# A minibinder against a bacterial family 4 glycosyltransferase

The binder covered a surface of helices and loops on a bacterial glycosyltransferase family 4 protein, where aromatic and aliphatic side chains lay among glutamates and lysines. All structures and outcomes here, whether gains, losses or ties, were computed rather than measured.

Target sequence: MSWIGSPSTVKYLETIKEPLQQLAKKIEYKLRVIGAEFNLPDVQVEGLPWSEATEVENIANADIGIMPLLDSPWERGKCGYKLIQYMACSLPVIASPIGVNNEIVEDGINGYLANNALQWLEQLESLLLDANLRQQMGLKGREKVE

Starting design, 85 residues: QRRRKLLRALLVLIRLFRKFFPPSYRSYDLYFYVDDNGDYVLVAINLKTGTPYYFQASMDDDGDITNLSFYYYDENDERVELFRQ

Predicted starting complex, target first:
Amino acid sequence: MSWIGSPSTVKYLETIKEPLQQLAKKIEYKLRVIGAEFNLPDVQVEGLPWSEATEVENIANADIGIMPLLDSPWERGKCGYKLIQYMACSLPVIASPIGVNNEIVEDGINGYLANNALQWLEQLESLLLDANLRQQMGLKGREKVE
Amino acid sequence: QRRRKLLRALLVLIRLFRKFFPPSYRSYDLYFYVDDNGDYVLVAINLKTGTPYYFQASMDDDGDITNLSFYYYDENDERVELFRQ
Repeated sequence: MSWIGSPSTVKYLETIKEPLQQLAKKIEYKLRVIGAEFNLPDVQVEGLPWSEATEVENIANADIGIMPLLDSPWERGKCGYKLIQYMACSLPVIASPIGVNNEIVEDGINGYLANNALQWLEQLESLLLDANLRQQMGLKGREKVE
Repeated sequence: QRRRKLLRALLVLIRLFRKFFPPSYRSYDLYFYVDDNGDYVLVAINLKTGTPYYFQASMDDDGDITNLSFYYYDENDERVELFRQ
């Protein structure tokens, strides 16, 4: 699975540390982190620098795009740019149900909206184990943003 | 219908932002809202300087873009248009 962002946004990834660690006990996976430093005990983290030349390839080669977010007045105004990037690369997404993310993600169709640790764990597990579901959701996301 | 218009406006404004700031999108914090006139606004805040840049679209009842602009406010709070269509 892949998360893209910056040092100023990597804090949102910390909000799902527990479901990521619990998932690692059940399924072997890599968390790709593009554009920021992040490490998590017992989780295989692949840190990649961000560059314009590699951005599309490093997103497109992943299986799932994730956008955890805090619920605050500032976060409610965010435009959901990461989701547009993931969907343009035909990735299924899991996002926090904050602001415009609720308009971009059609829950169960092009991705999932996850609002708690159990939902993050169950929805990540579902997508990791089901390649056909990933492909179907990825196509739906691509259609929405094209 | 409102959901379609909102997403269409967002995608148009993201494309306009990338046209003027192609390598730099990571240097910005991006916000999106509908103003009091019903226009769609994408705000790109430069993370180094704090300067907000505005990308704005008007849309008719059929969902077609009727006005498109890119601007900021100078030190005197006066609007400086960098692009208009």

The binder's first helix ran along target Glu103, Ile104, Lys144, Val145, Ile84 and Tyr81. The following loop reached target Trp50, Glu52 and Glu55, and the first strand paired with the target backbone at Gly77 and Cys79. Each variant was made from the best design so far and compared with it. All replacements were in the binder.

## Charged contacts and the first strand

R3H with D29Y was predicted to be damaging. Binder Arg3, in the helix, had formed a salt bridge with target Glu103, and Asp29, in the strand, another with Lys78. The variant could not be placed reliably on the target. Removing both charge pairs may have been the cause, but the replacements were not separated.

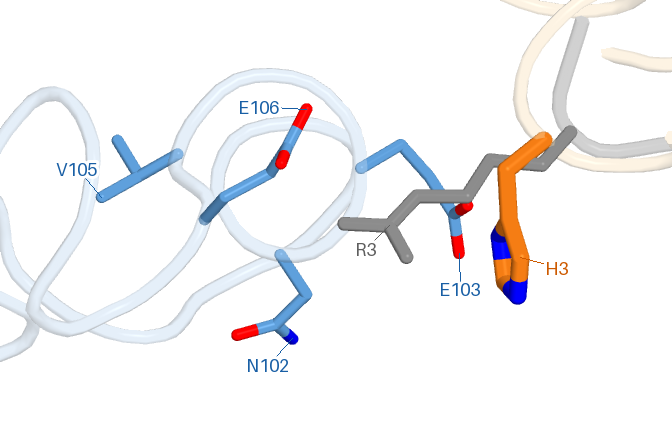
R3H near target Asn102, Glu103 and Glu106, with the old side chain gray, the new one orange and target residues blue. Each close-up shows one of several predicted models, with close polar atoms joined by dashes; the text goes by what most predictions agree on, which may be fewer bonds.

D29S with L47V was predicted to be tolerated, leaving the starting design in place. Binder Ser29 lost the salt bridge to target Lys78, while loop position 47 had no lasting target contact as leucine or valine. Binder Tyr31 gained contact with target Trp74. The Lys78 bridge therefore appeared dispensable here.

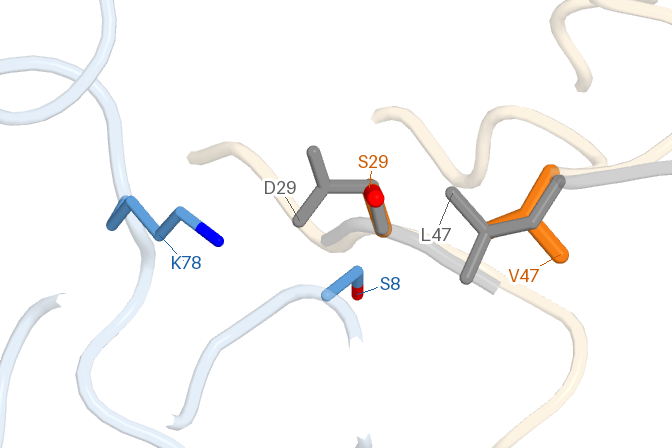
D29S and L47V, shown with target Ser8 and Lys78.

For L30E, the prediction was a damaging effect. Binder Leu30 had made a backbone hydrogen bond with target Cys79 and rested its side chain against Cys79 and Tyr81. With glutamate, no dependable complex emerged, probably because a charge is costly to bury against these largely nonpolar neighbours.

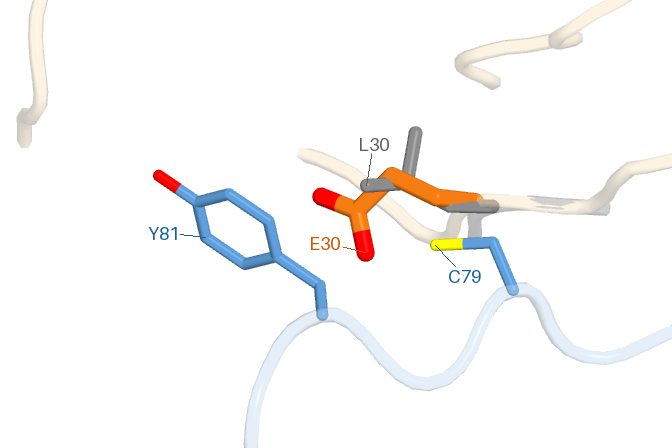
L30E beside target Cys79 and Tyr81.

## The loop, strand and helix around Tyr81

Together, R15K, Y25R and Y31T were predicted to be severely damaging. Binder Arg15, in the helix, had only grazed target Val145 and Glu146. Tyr25, in the loop, had hydrogen-bonded to Trp50, Glu55 and Gln85 and leaned on Tyr81, while Tyr31 had covered Gly77 and Lys78. The variant's position was uncertain. Losing both aromatic rings was a plausible cause, though no single replacement could be blamed.

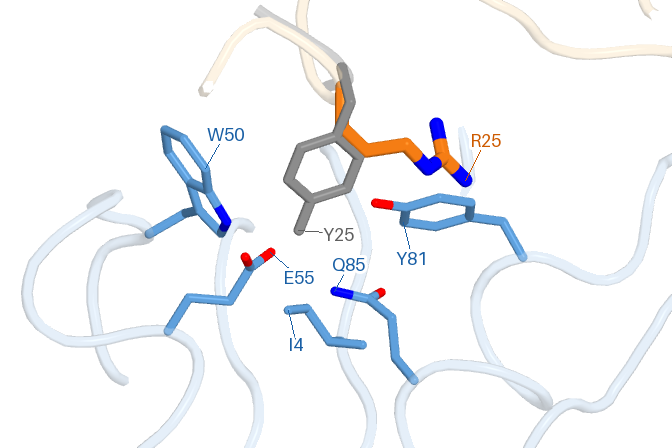
Y25R among target Trp50, Glu55, Tyr81 and Gln85.

L30M was predicted to be tolerated, with no real gain, so leucine stayed. Binder Met30 kept the backbone bond to target Cys79 and the contacts with Cys79 and Tyr81. A flexible nonpolar side chain of similar size apparently filled the same space.

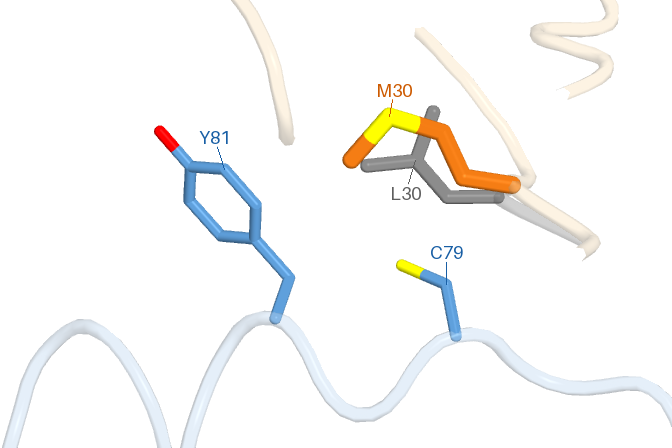
L30M next to target Cys79 and Tyr81.

The combination of L6V, L10I and Y31E was predicted to be damaging. In the binder helix, Val6 still touched target Glu103, but position 10 shifted from Ile104 to Val100. In the strand, Glu31 kept Gly77 and lost Lys78, forming no salt bridge despite the opposite charges. Poorer packing in either region could have contributed.

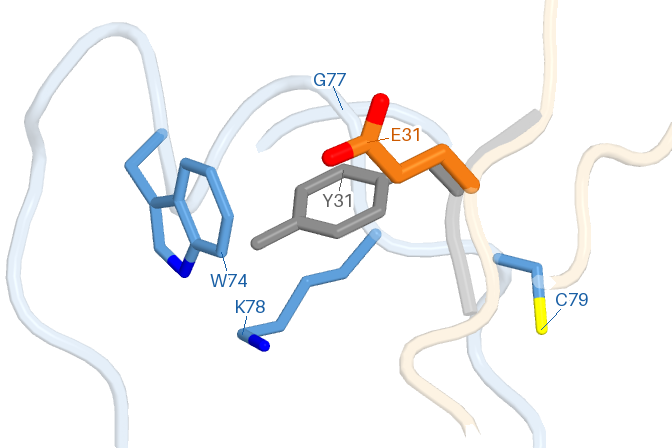
Y31E with target Trp74, Gly77, Lys78 and Cys79.

A variant carrying L11F, R18Y and L42E was predicted to be strongly damaging. In the binder helix, Leu11 had nestled against target Ile84 and Val145, and Arg18 had hydrogen-bonded to Tyr81. Leu42, in the second strand, had touched Cys79. No clear binding arrangement remained. Crowding by the new rings or a charge near Cys79 might each have been responsible.

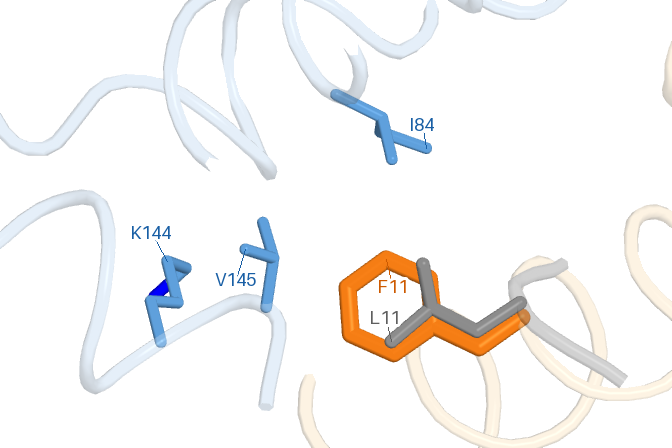
L11F near target Ile84, Lys144 and Val145.

## The Trp74 and Glu103 side

L6I with Y31F was predicted to be advantageous and became the best design so far. Binder Ile6 touched target Glu103 as leucine had. Phe31 kept Gly77 and Lys78 and added Trp74, a neighbour well suited to a nonpolar ring. Binder Arg2 and Arg3 also gained salt bridges to target Glu103 and Glu106, respectively. The benefit could not be assigned to either replacement alone.

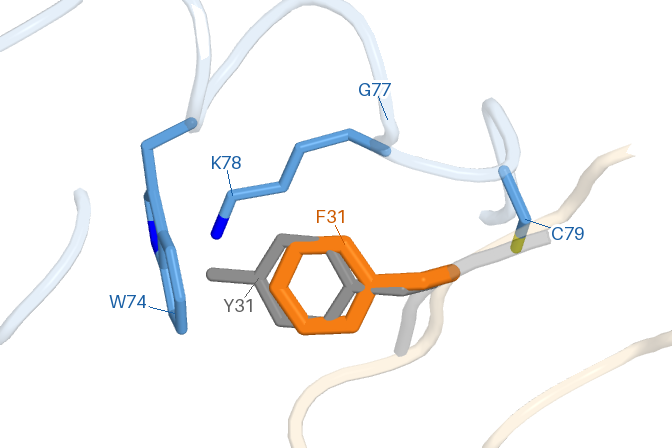
Y31F alongside target Trp74, Gly77 and Lys78.

I6R, R26L and Y72K made a variant in which the predicted effect was damaging. Binder Arg6 gained a salt bridge to target Glu103, but Arg2 lost its own and Arg3 lost packing against Glu103 and Glu106, suggesting that the arginines competed. In the loop, Leu26 stayed against target Trp50 but could not make arginine's hydrogen bond to the Gly5 backbone. Position 72, in the fourth strand, had no persistent target contact before or after.

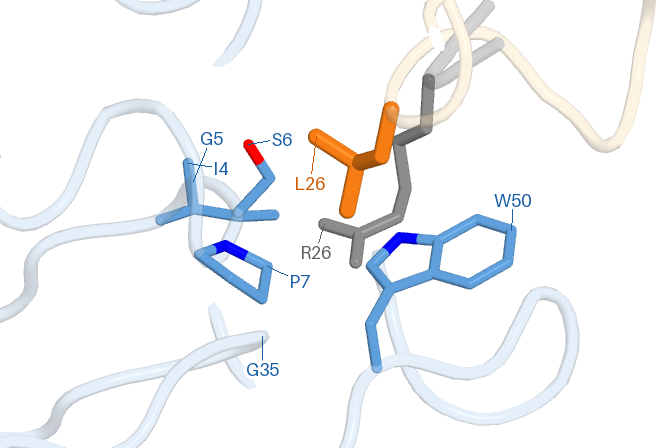
R26L by target Gly5, Ser6, Gly35 and Trp50.

On its own, L30W was predicted to be severely damaging. Binder Trp30 retained leucine's backbone bond and contact with target Cys79 but no longer touched Tyr81, and binder Tyr25 lost its hydrogen bond to target Trp50. The indole was probably too bulky for this space and disturbed the neighbouring loop.

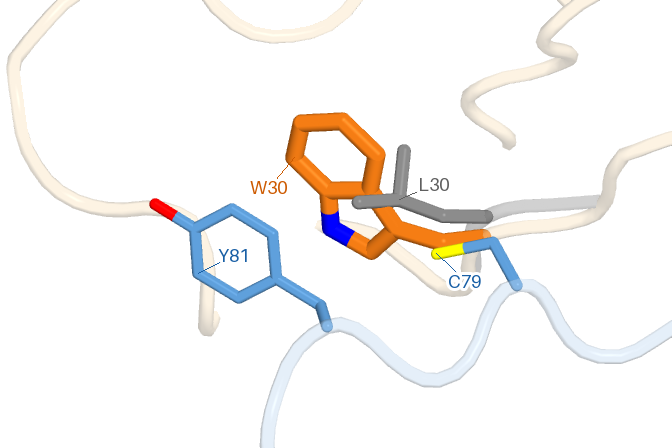
L30W beside target Cys79 and Tyr81.

Combining I6L, R26Q and F31E was predicted to be highly damaging, and the complex could not be modelled with confidence. Binder position 6, beside target Glu103, merely returned to its starting leucine. That made the other replacements likelier causes: one shortened the side chain that had reached target Gly5, Ser6 and Trp50, and the other put a charge where a ring had met Trp74, Gly77 and Lys78.

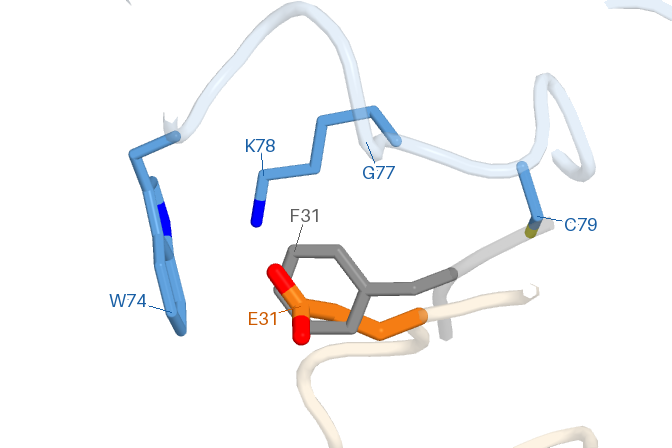
F31E with target Trp74, Gly77 and Lys78.

## The loop beside Trp50 and Glu55

Y25H was predicted to be tolerated, with essentially no change, and was not kept. Binder His25 gave up tyrosine's hydrogen bonds to target Trp50 and Gln85, but preserved the one to Glu55 and still lay against Trp50 and Tyr81. A ring able to donate a hydrogen bond seemed sufficient.

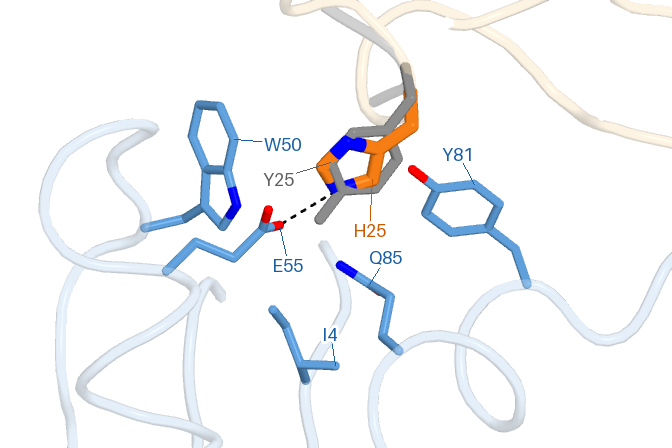
Y25H among target Trp50, Glu55, Tyr81 and Gln85.

Y25W was predicted to be advantageous and was carried forward. Binder Trp25 kept the hydrogen bond to target Glu55 and contact with Tyr81 and Gln85. It left Trp50 and reached Ile4 and Gly5 instead. The larger ring probably covered more nonpolar surface while still supplying a donor for Glu55.

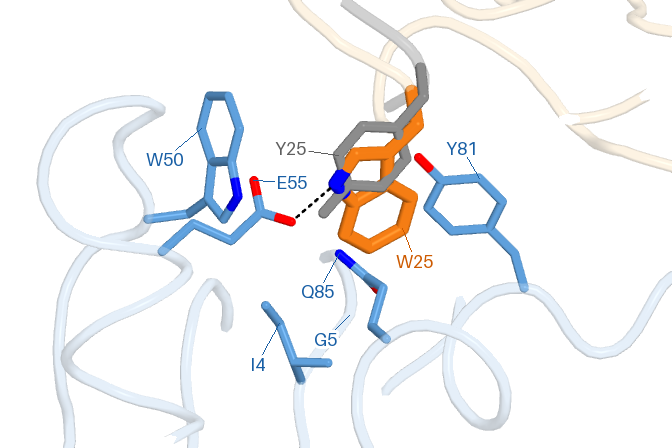
Y25W with target Ile4, Gly5, Glu55, Tyr81 and Gln85.

## Along the helix and its neighbouring contacts

L7I, R18E and P23R were jointly predicted to be advantageous, and all were kept. Binder Leu7 had touched target Lys144, whereas Ile7 also reached Glu103 and Ile104. Glu18 preserved the hydrogen bond to Tyr81 and added packing against it. In the loop, Pro23 had only brushed Trp50 and Glu52, but Arg23 formed a salt bridge with Glu52. Binder Arg15 also gained a hydrogen bond to the target Val145 backbone. Closer packing and the new charge pair may both have helped.

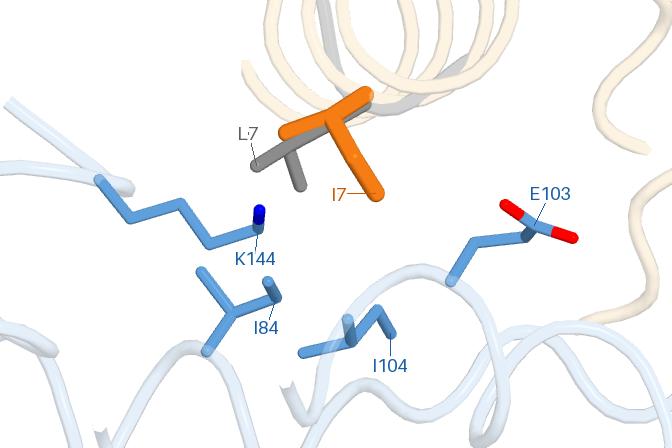
L7I near target Glu103, Ile104 and Lys144.

The pairing of I7R and F31I was predicted to be severely damaging. Binder Arg7 lost target Glu103 and Ile104 and brought a positive charge close to Lys144. Ile31 kept Gly77 and Lys78 but lost Trp74. Repulsion and reduced nonpolar coverage probably outweighed a new contact between binder Leu10 and target Val100.

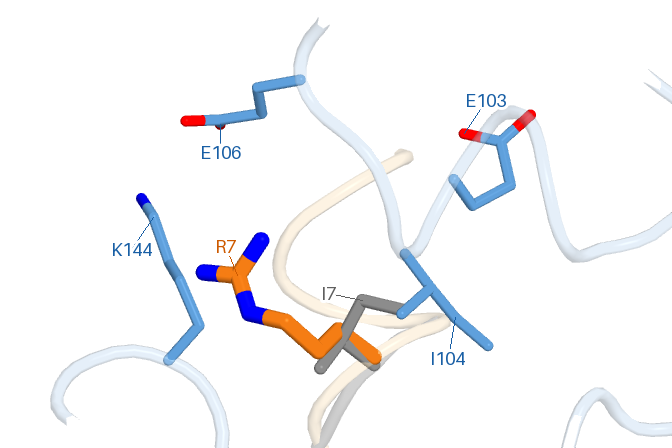
I7R near target Glu103, Ile104, Glu106 and Lys144.

With R15L, E18L and F32I, the predicted effect was strongly damaging. Binder Leu15 lost the hydrogen bond to target Val145, and Leu18 lost the one to Tyr81, which it now scarcely reached. In the strand, Ile32 kept phenylalanine's backbone bond to Gly77 and contacts with Cys79 and Val100. Binder Leu10 gained target Cys79, while Trp25 lost Gly5 and settled against Glu55. The missing hydrogen bonds offered one explanation, though a poorer fit at position 32 remained possible.

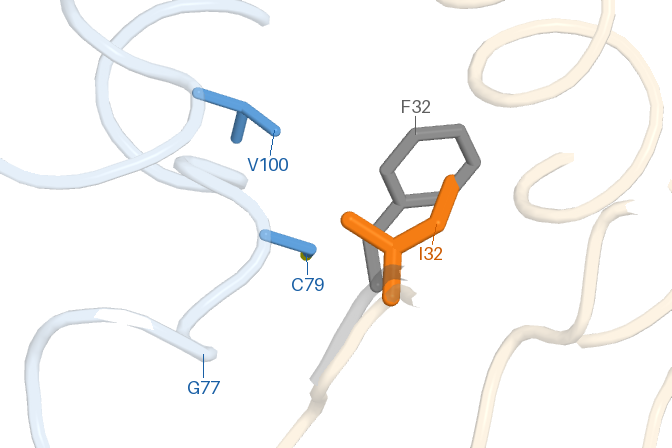
F32I beside target Gly77, Cys79 and Val100.

## The whole interface

The best design overall carried L6I, L7I, R18E, P23R, Y25W and Y31F. It was predicted to be far better than the start, with a confidently modelled interface.

Final sequence: QRRRKIIRALLVLIRLFEKFFPRSWRSYDLFFYVDDNGDYVLVAINLKTGTPYYFQASMDDDGDITNLSFYYYDENDERVELFRQ

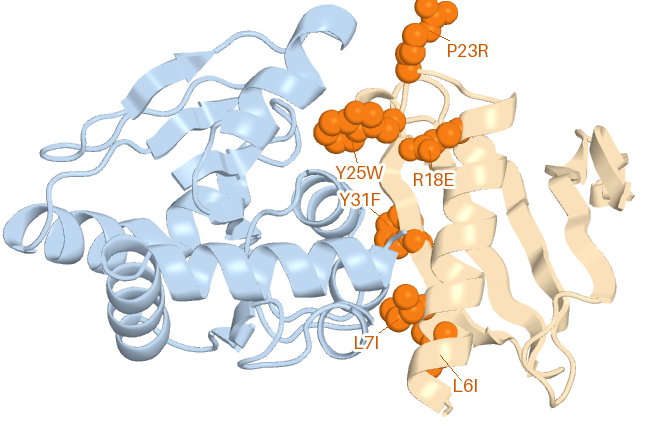
The final complex, with the target pale blue, the binder pale orange and side chains that differ from the start as orange spheres.

The predictions favored a binder strand paired with target Gly77 and Cys79. Single replacements gave the clearest guidance: binder position 30 suited a medium nonpolar side chain, leucine or methionine, and position 25 suited a ring that could donate a hydrogen bond to target Glu55, preferably tryptophan.

Combined replacements, less conclusively, favored aromatics at binder positions 31 and 32 and aliphatic residues at 6, 7, 10, 11 and 42. They also favored arginines at 3 and 23 facing target glutamates, and hydrogen-bonding side chains at 15, 18 and 26. The salt bridge from binder Asp29 seemed optional.

The predictions argued against glutamate or tryptophan at binder position 30 and, more tentatively, against losing the ring at 31, crowding arginines around target Glu103 or placing a positive charge at binder position 7 beside target Lys144.